# Designing a minibinder against a Microbacteriaceae DUF6993 domain-containing protein

Target sequence: MRSSRLFAPVALVAALALAGCSSEEAQPPAETTAAAEPTQAAPAAFVPGGTASDNKPIFDETNLQTIATNGSASSVEFVDALSGIGFDKAAMEVTFDRTNVDLEADYIIVSVKIGEECLVGQRGPRGYTSDIVAPVSTGKCLIGLTQPITW

Starting minibinder: NIEKALLEVSKEFPDEFQFHSKKEGIYRVPKPSYKGKLKKKLEEYGLEVEEDPDFFYIREKPQ

Here is the predicted structure of the unmutated complex.
Amino acid sequence: MRSSRLFAPVALVAALALAGCSSEEAQPPAETTAAAEPTQAAPAAFVPGGTASDNKPIFDETNLQTIATNGSASSVEFVDALSGIGFDKAAMEVTFDRTNVDLEADYIIVSVKIGEECLVGQRGPRGYTSDIVAPVSTGKCLIGLTQPITW
Amino acid sequence: NIEKALLEVSKEFPDEFQFHSKKEGIYRVPKPSYKGKLKKKLEEYGLEVEEDPDFFYIREKPQ
Repeated sequence: MRSSRLFAPVALVAALALAGCSSEEAQPPAETTAAAEPTQAAPAAFVPGGTASDNKPIFDETNLQTIATNGSASSVEFVDALSGIGFDKAAMEVTFDRTNVDLEADYIIVSVKIGEECLVGQRGPRGYTSDIVAPVSTGKCLIGLTQPITW
Repeated sequence: NIEKALLEVSKEFPDEFQFHSKKEGIYRVPKPSYKGKLKKKLEEYGLEVEEDPDFFYIREKPQ
């Protein structure tokens, strides 16, 4: 009984050599794209006392989770999610989530200063991006108007 | 200095963008819907503006 319809596939396996329809290496090996990025083997975690580099994985995972939970997440939601993981609100900055004409802002930028480095994450129309950057000369991470973090 | 100029520029275009440091002496801002006005204003302050599809990169002109 292993008839196998599958056996008919034996030739299908051989067809593999032939690059059957689904095997055409249409996928450029992910190597060009894959070169890279560390694949996470375990969930990221907050690193108390860690550097910006130590905490970037959990910073990004937290922000991405906030976006996945609510694609229109507010500035408050980003701050609260990061604070809930262990980041210090006193070291955070966030932009307004609405414009001065009460429309949803195109970008929300949230930052956390750790030592002499800034974790900066941005949700924008083209997706989420982040980086570790130096603080500006005032000691803050962002230049421009930010929403006070009073809660 | 450049950070002071960027702060003044940001006051004319509130609520939709922030400048942040990218590397020593180079600042970055996402391109807003009014990117042409923003670029012109930055250049009026004597700043050098380069760009990619998503960002302006701003620095003081080299001496």

All structures and outcomes here come from computation, so they are plausible predictions that no experiment has checked.

## 1. Q18I+S33R

What do isoleucine and arginine do in place of these polar binder loop residues?

Prediction: The variant is predicted to bind better and becomes the parent, the best design so far. Binder Q18 lay against target T95, G144 and L145. Isoleucine gives up a hydrogen bond to the L145 backbone but also reaches the hydrophobic I109 and L142. Binder R33 forms a salt bridge with target D106, where serine had no lasting contact. Either substitution could account for the gain.

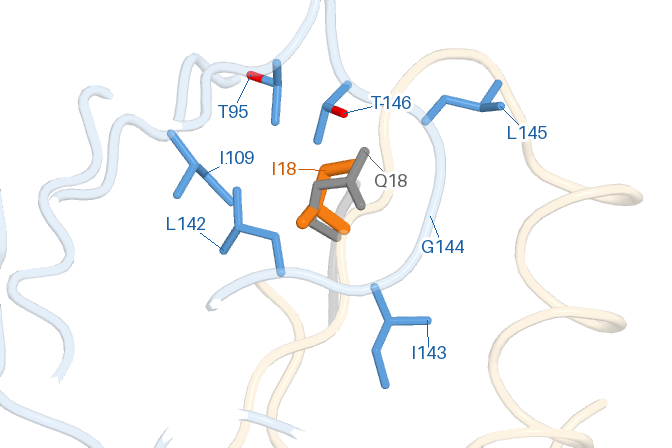
Q18I near target T95, I109, L142 and L145, with the old side chain gray, the new one orange and target residues blue. Here and below, any dashes link polar atoms that lie close in one sampled model; the text goes by what most predictions agree on, which may be fewer bonds.

## 2. F19N

How does a small amide fare in place of this loop phenylalanine?

Prediction: Predicted binding is weaker, and the parent stays. Binder F19 packed against target I143 and shared a backbone hydrogen bond with it. Asparagine loses both, only grazing target I109, V120, C141 and L142. A polar side chain probably suits this greasy surface poorly.

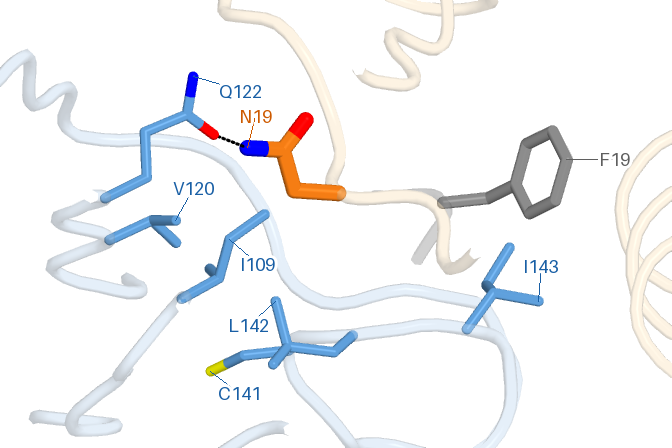
F19N with target I109, V120, L142 and I143.

## 3. E3Y+P30M

What follows from tyrosine in the binder's first helix and methionine in its first strand?

Prediction: The pair is predicted to impair binding severely and is dropped. Binder E3 hydrogen bonded to target S137 and rested on V136 and I143, while binder P30 packed against target Y107 and I109. The variant cannot be placed reliably on the target, so neither substitution can be singled out.

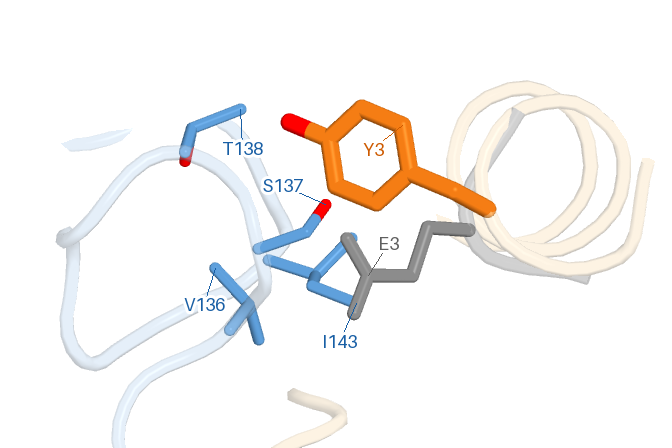
E3Y with target V136, S137, T138 and I143.

## 4. D15E+F17V+P53L

How does the binder respond to a longer acid and two aliphatic side chains in its loops?

Prediction: It is predicted to bind better, and all three carry forward. Binder D15 packed on target T99 and N100 and hydrogen bonded to the N100 backbone, whereas glutamate merely brushes T99. Binder V17 lightly touches target I143 and G144, where phenylalanine had no stable contact. Binder L53, like the proline, only skims target R126. These contacts do not explain the gain.

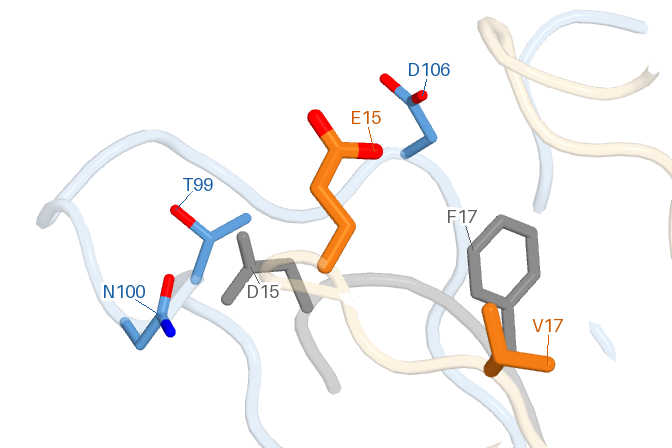
D15E and F17V, with target T99, N100 and D106.

## 5. E3D+L6D+F19R

What happens with two aspartates in the first helix and an arginine in the loop?

Prediction: Predicted binding is far weaker, so the parent is kept. Binder E3, L6 and F19 all packed against target I143, and E3 also hydrogen bonded to target S137. No reliable binding arrangement emerges for the variant. Crowding charges around a hydrophobic residue is a plausible cause, though the individual effects are unknown.

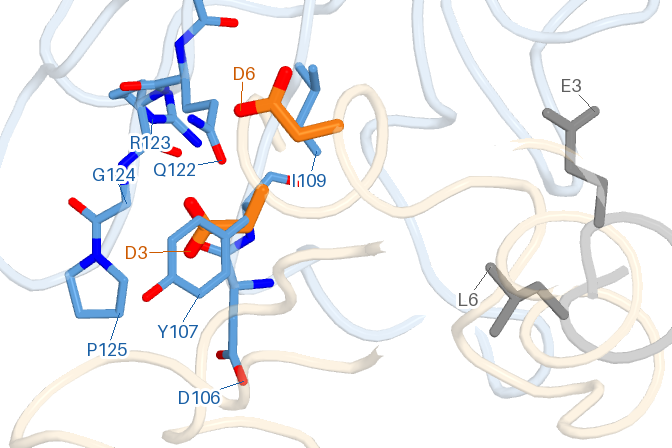
E3D and L6D, with the variant laid onto the parent's pose and target Y107, I109, Q122 and R123 drawn.

## 6. F55Y

What does an added hydroxyl do on the binder's third strand?

Prediction: It is predicted to improve binding, making this the new parent. Binder F55 hardly touched target Q122 and T129, but tyrosine hydrogen bonds to Q122.

The pose also shifts. Binder P14 gains a backbone hydrogen bond with target L145, binder E15 packs on target N100, and binder E3 and L6 ease away from target I143. Binder V17 now covers target T95, I109, L142 and G144, where binder I18 sat earlier, suggesting the loop has slid along by a residue. The gain may reflect both the hydroxyl's bond and this rearrangement.

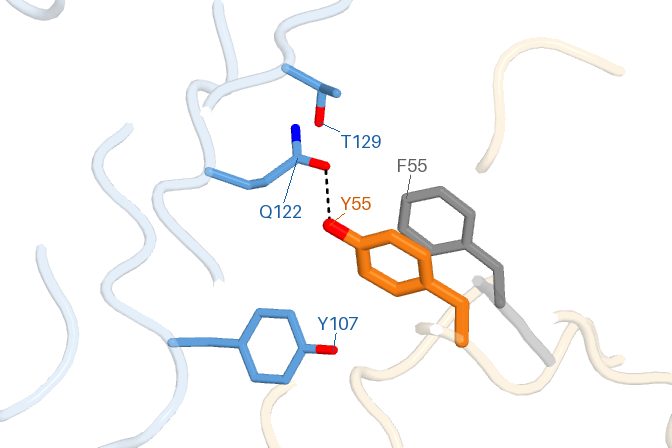
F55Y with target Y107, Q122 and T129.

## 7. V17K+R28V

What if the loop gains a positive charge while the first strand loses one?

Prediction: This variant is predicted to bind much worse and is set aside. Lysine leaves the largely hydrophobic target patch that binder V17 covered and just grazes target A105. Valine cannot replace the salt bridge from binder R28 to target D131. The pose shifts, and the hydrogen bonds to the target's L145 and N100 backbones disappear. Both substitutions may contribute.

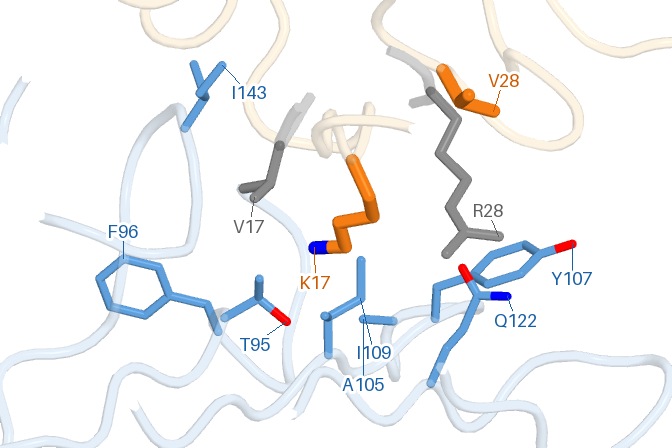
V17K and R28V, with target T95, A105, I109 and I143.

## 8. H20N

How does asparagine compare with this loop histidine?

Prediction: Predicted binding is about the same, and the parent remains. Binder H20 packs on target V133, A134 and V136 and hydrogen bonds to the P135 backbone. Asparagine keeps V133 and bonds to the backbones of A134 and P135, perhaps offsetting its reduced packing.

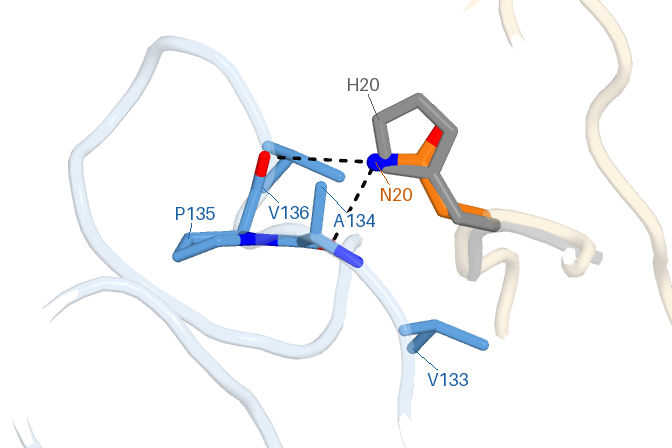
H20N with target V133, A134, P135 and V136.

## 9. L7Q+H20Y+R28Q

What comes of glutamines in the first helix and first strand, plus a loop tyrosine?

Prediction: The combination is predicted to impair binding and is not kept. Binder Q7 packs on target I143 as leucine did. Binder Y20 packs and pairs backbones with target A134 but lacks histidine's bond to P135. Binder Q28 loses the salt bridge to target D131, although binder S21 now hydrogen bonds there. Removing R28 again accompanies a decline, which suggests, without proving, that its charge helps.

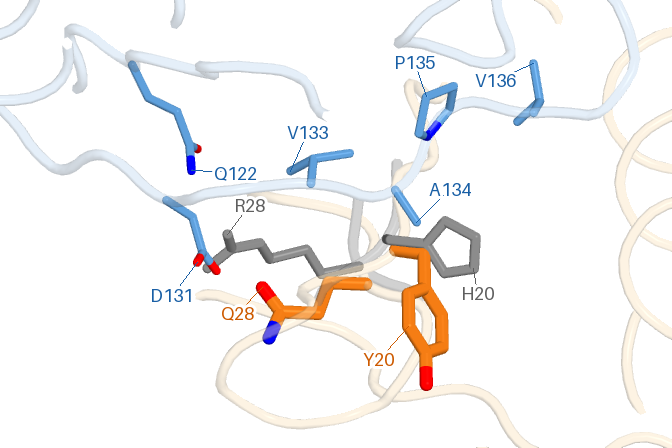
H20Y and R28Q, with target D131, V133, A134 and P135.

## 10. H20I+E24P+D54E

How do isoleucine, proline and a longer acid fare together in the binder's loops?

Prediction: Predicted binding hardly changes, so the parent stands. In a shifted pose, binder I20 trades histidine's hydrogen bond for packing on target I109, V120, V133 and L142. Binder position 24 stays clear of the target. Binder E54 keeps the salt bridge to target R126 but loses aspartate's hold on target Y107. Gains and losses may cancel.

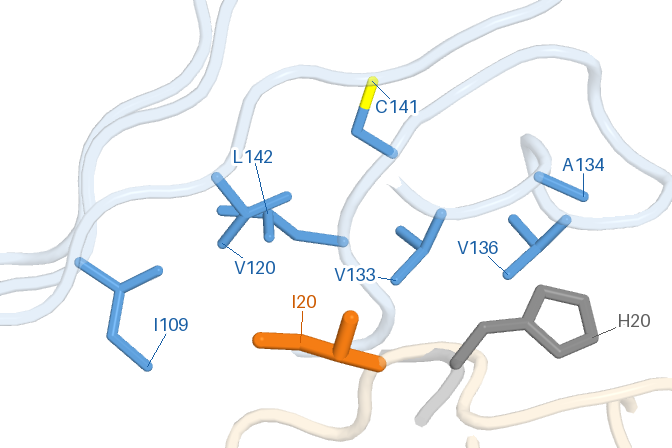
H20I with target I109, V120, V133 and L142.

## 11. D54E

What does the longer acid do by itself?

Prediction: Alone, it is predicted to bind worse and is discarded. Binder E54 retains the salt bridge to target R126 and hydrogen bonds to Y107 and Q122, but lacks aspartate's packing and backbone bond with Y107. The pose shifts, taking binder V17 off target T95 and I109. The extra length may fit awkwardly, a cost that the other substitutions in variant 10 perhaps masked.

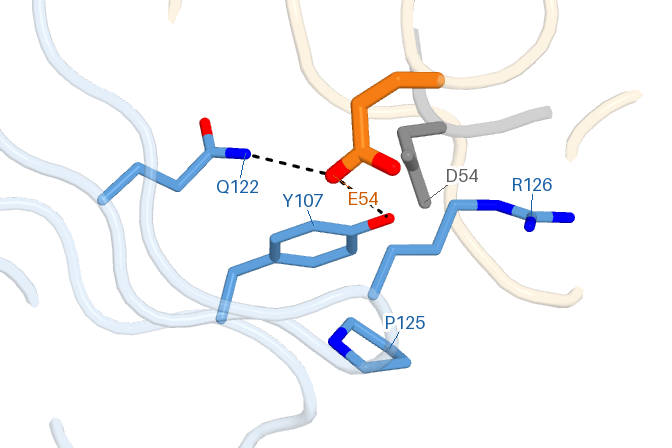
D54E with target Y107, Q122 and R126.

## 12. H20I+S21P

What happens when isoleucine at position 20 has proline as its loop neighbor?

Prediction: Predicted binding is weaker, leaving the parent in place. Binder I20 moves from histidine's site onto target I109 and V120. Binder P21 packs on target V133 and V136, where serine only brushed V133. The pose shifts, losing the hydrogen bonds to the target's L145 and N100 backbones. Proline may restrict the loop unfavorably despite its added packing.

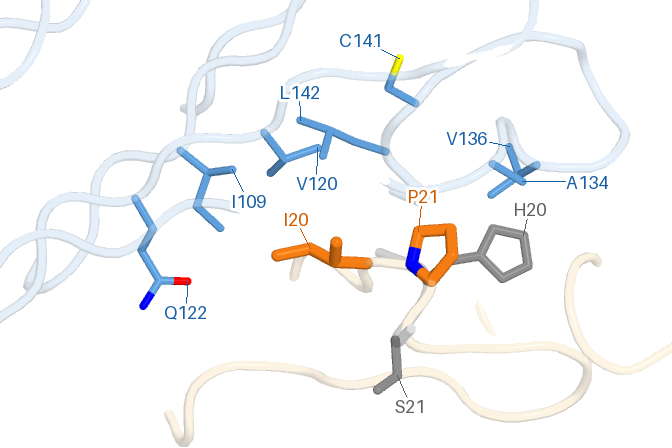
H20I and S21P, with the old binder laid onto the new pose and target I109, V120, V136 and L142 drawn.

## 13. V17Q+H20D

How does the loop respond to an amide and an acid at these positions?

Prediction: The variant is predicted to bind worse and is passed over. Binder Q17 gives up valine's packing on target T95, I109, L142 and G144, only skimming I143 and G144. Binder D20 keeps just a faint touch on target V133. As in variant 7, a polar residue at position 17 fails to cover the hydrophobic patch, though the aspartate may share the blame.

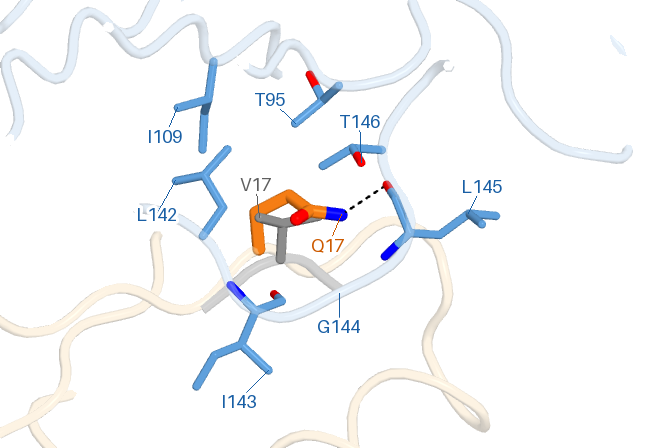
V17Q with target T95, I109, L142 and G144.

## 14. H20I

What does this loop isoleucine do on its own?

Prediction: Predicted binding stays roughly level, and the parent is retained. Binder I20 packs on target L142 instead of the V133 to V136 stretch, so histidine's contacts appear replaceable. The shifted pose also costs binder P14 its bond to target L145, and binder V17 its packing on target T95 and I109, so those losses need not be harmful. This result points to proline, alone or in combination, as the problem in variant 12.

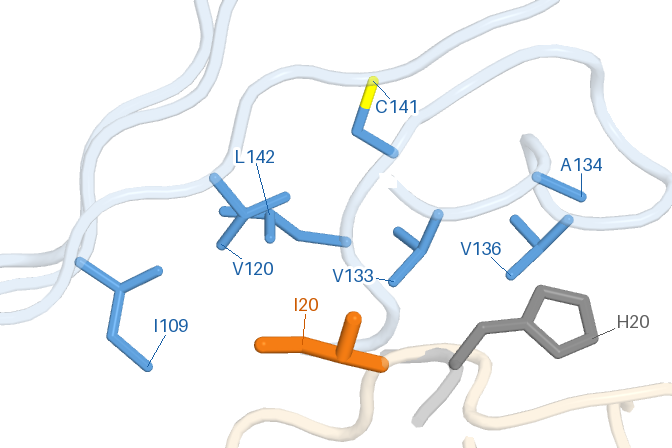
H20I with target V133, A134, V136 and L142.

## 15. F19M

How does a flexible, nonpolar side chain compare with the loop's aromatic ring?

Prediction: The variant is predicted to bind about as well and does not replace the parent. Binder F19 now packs on target I109, V120, Q122 and L142. Methionine keeps I109 and L142, while binder V17 loses touch with target I109. Alongside the earlier F19N result, this suggests that hydrophobic bulk matters more here than aromaticity.

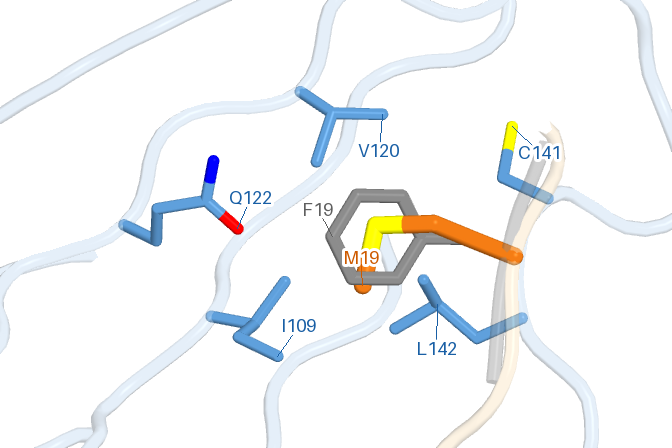
F19M with target I109, V120, Q122 and L142.

## 16. L6F

What does a larger hydrophobic residue do in the first helix?

Prediction: It is predicted to impair binding sharply and is rejected. Binder F6 packs on target I143, which leucine scarcely reached. However, binder V17 leaves target I109 and L142, and binder P14 loses its bond to target L145. The ring may crowd the loop, but variant 14 tolerated similar losses, so the contacts do not explain the size of the drop.

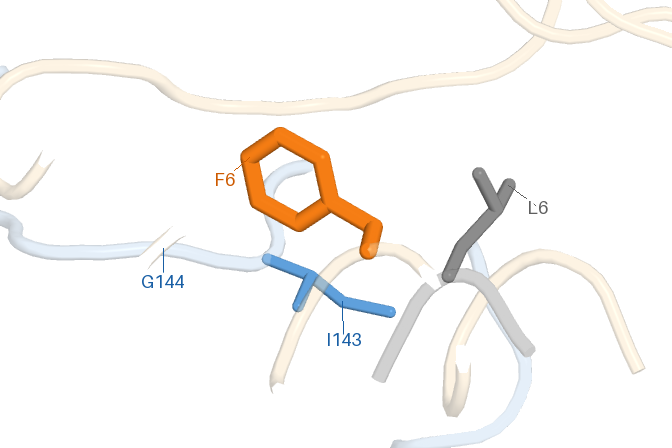
L6F with target I143 and G144.

## 17. D54T

What follows when this loop acid becomes a small, neutral alcohol?

Prediction: Predicted binding is essentially unchanged, and the parent stays. Binder T54 gives up aspartate's bonds to target Y107 and its salt bridge with R126, only brushing those residues and Q122. These interactions therefore seem dispensable. Since glutamate kept the charge yet fared worse alone, compact size may matter more.

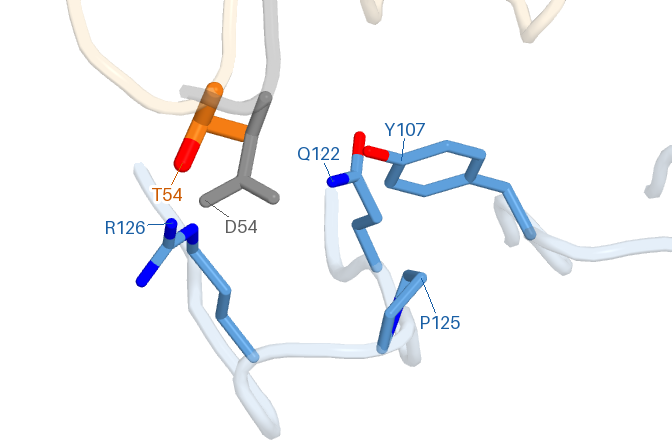
D54T with target Y107, Q122 and R126.

## What this target wants from a binder

The best design is variant 6, which carries Q18I+S33R, D15E+F17V+P53L and F55Y. It is predicted to bind far better than the starting design, with a confidently modelled interface.

Final sequence: NIEKALLEVSKEFPEEVIFHSKKEGIYRVPKPRYKGKLKKKLEEYGLEVEEDLDYFYIREKPQ

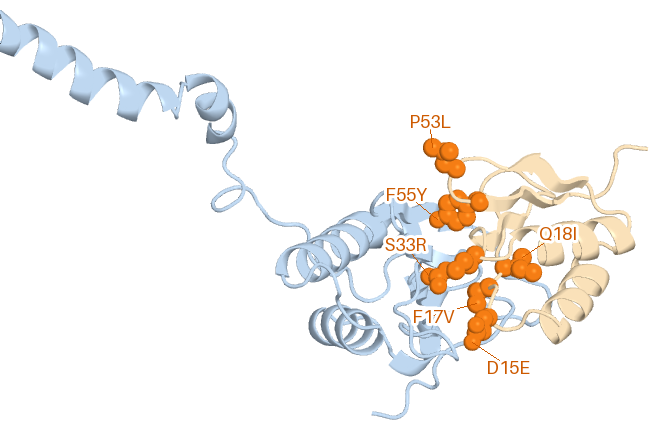
The final complex, with the target pale blue, the binder pale orange and side chains that differ from the start as orange spheres.

The predictions favor a binder loop that lays nonpolar side chains on the target surface around I109 and L142. Binder V17 and F19 fill that role, and methionine also serves at 19. Between them, binder I18 pairs its backbone with target I143. Binder L7 packs on target I143, and binder P30 on target Y107 and I109.

Around this core, the predictions favor tyrosine at binder position 55, hydrogen bonding to target Q122. The best design also pairs binder R28 and R33 with target D131 and D106, and binder E3 with target S137, although none was tested alone. Binder position 20 accepts histidine, asparagine or isoleucine, and position 54 accepts aspartate or threonine.

The predictions disfavor asparagine at binder position 19, phenylalanine at 6 and glutamate alone at 54. Combined substitutions also caution against polar residues at 17, proline at 21, removing R28, replacing E3 and P30 together, and clustering charges near target I143.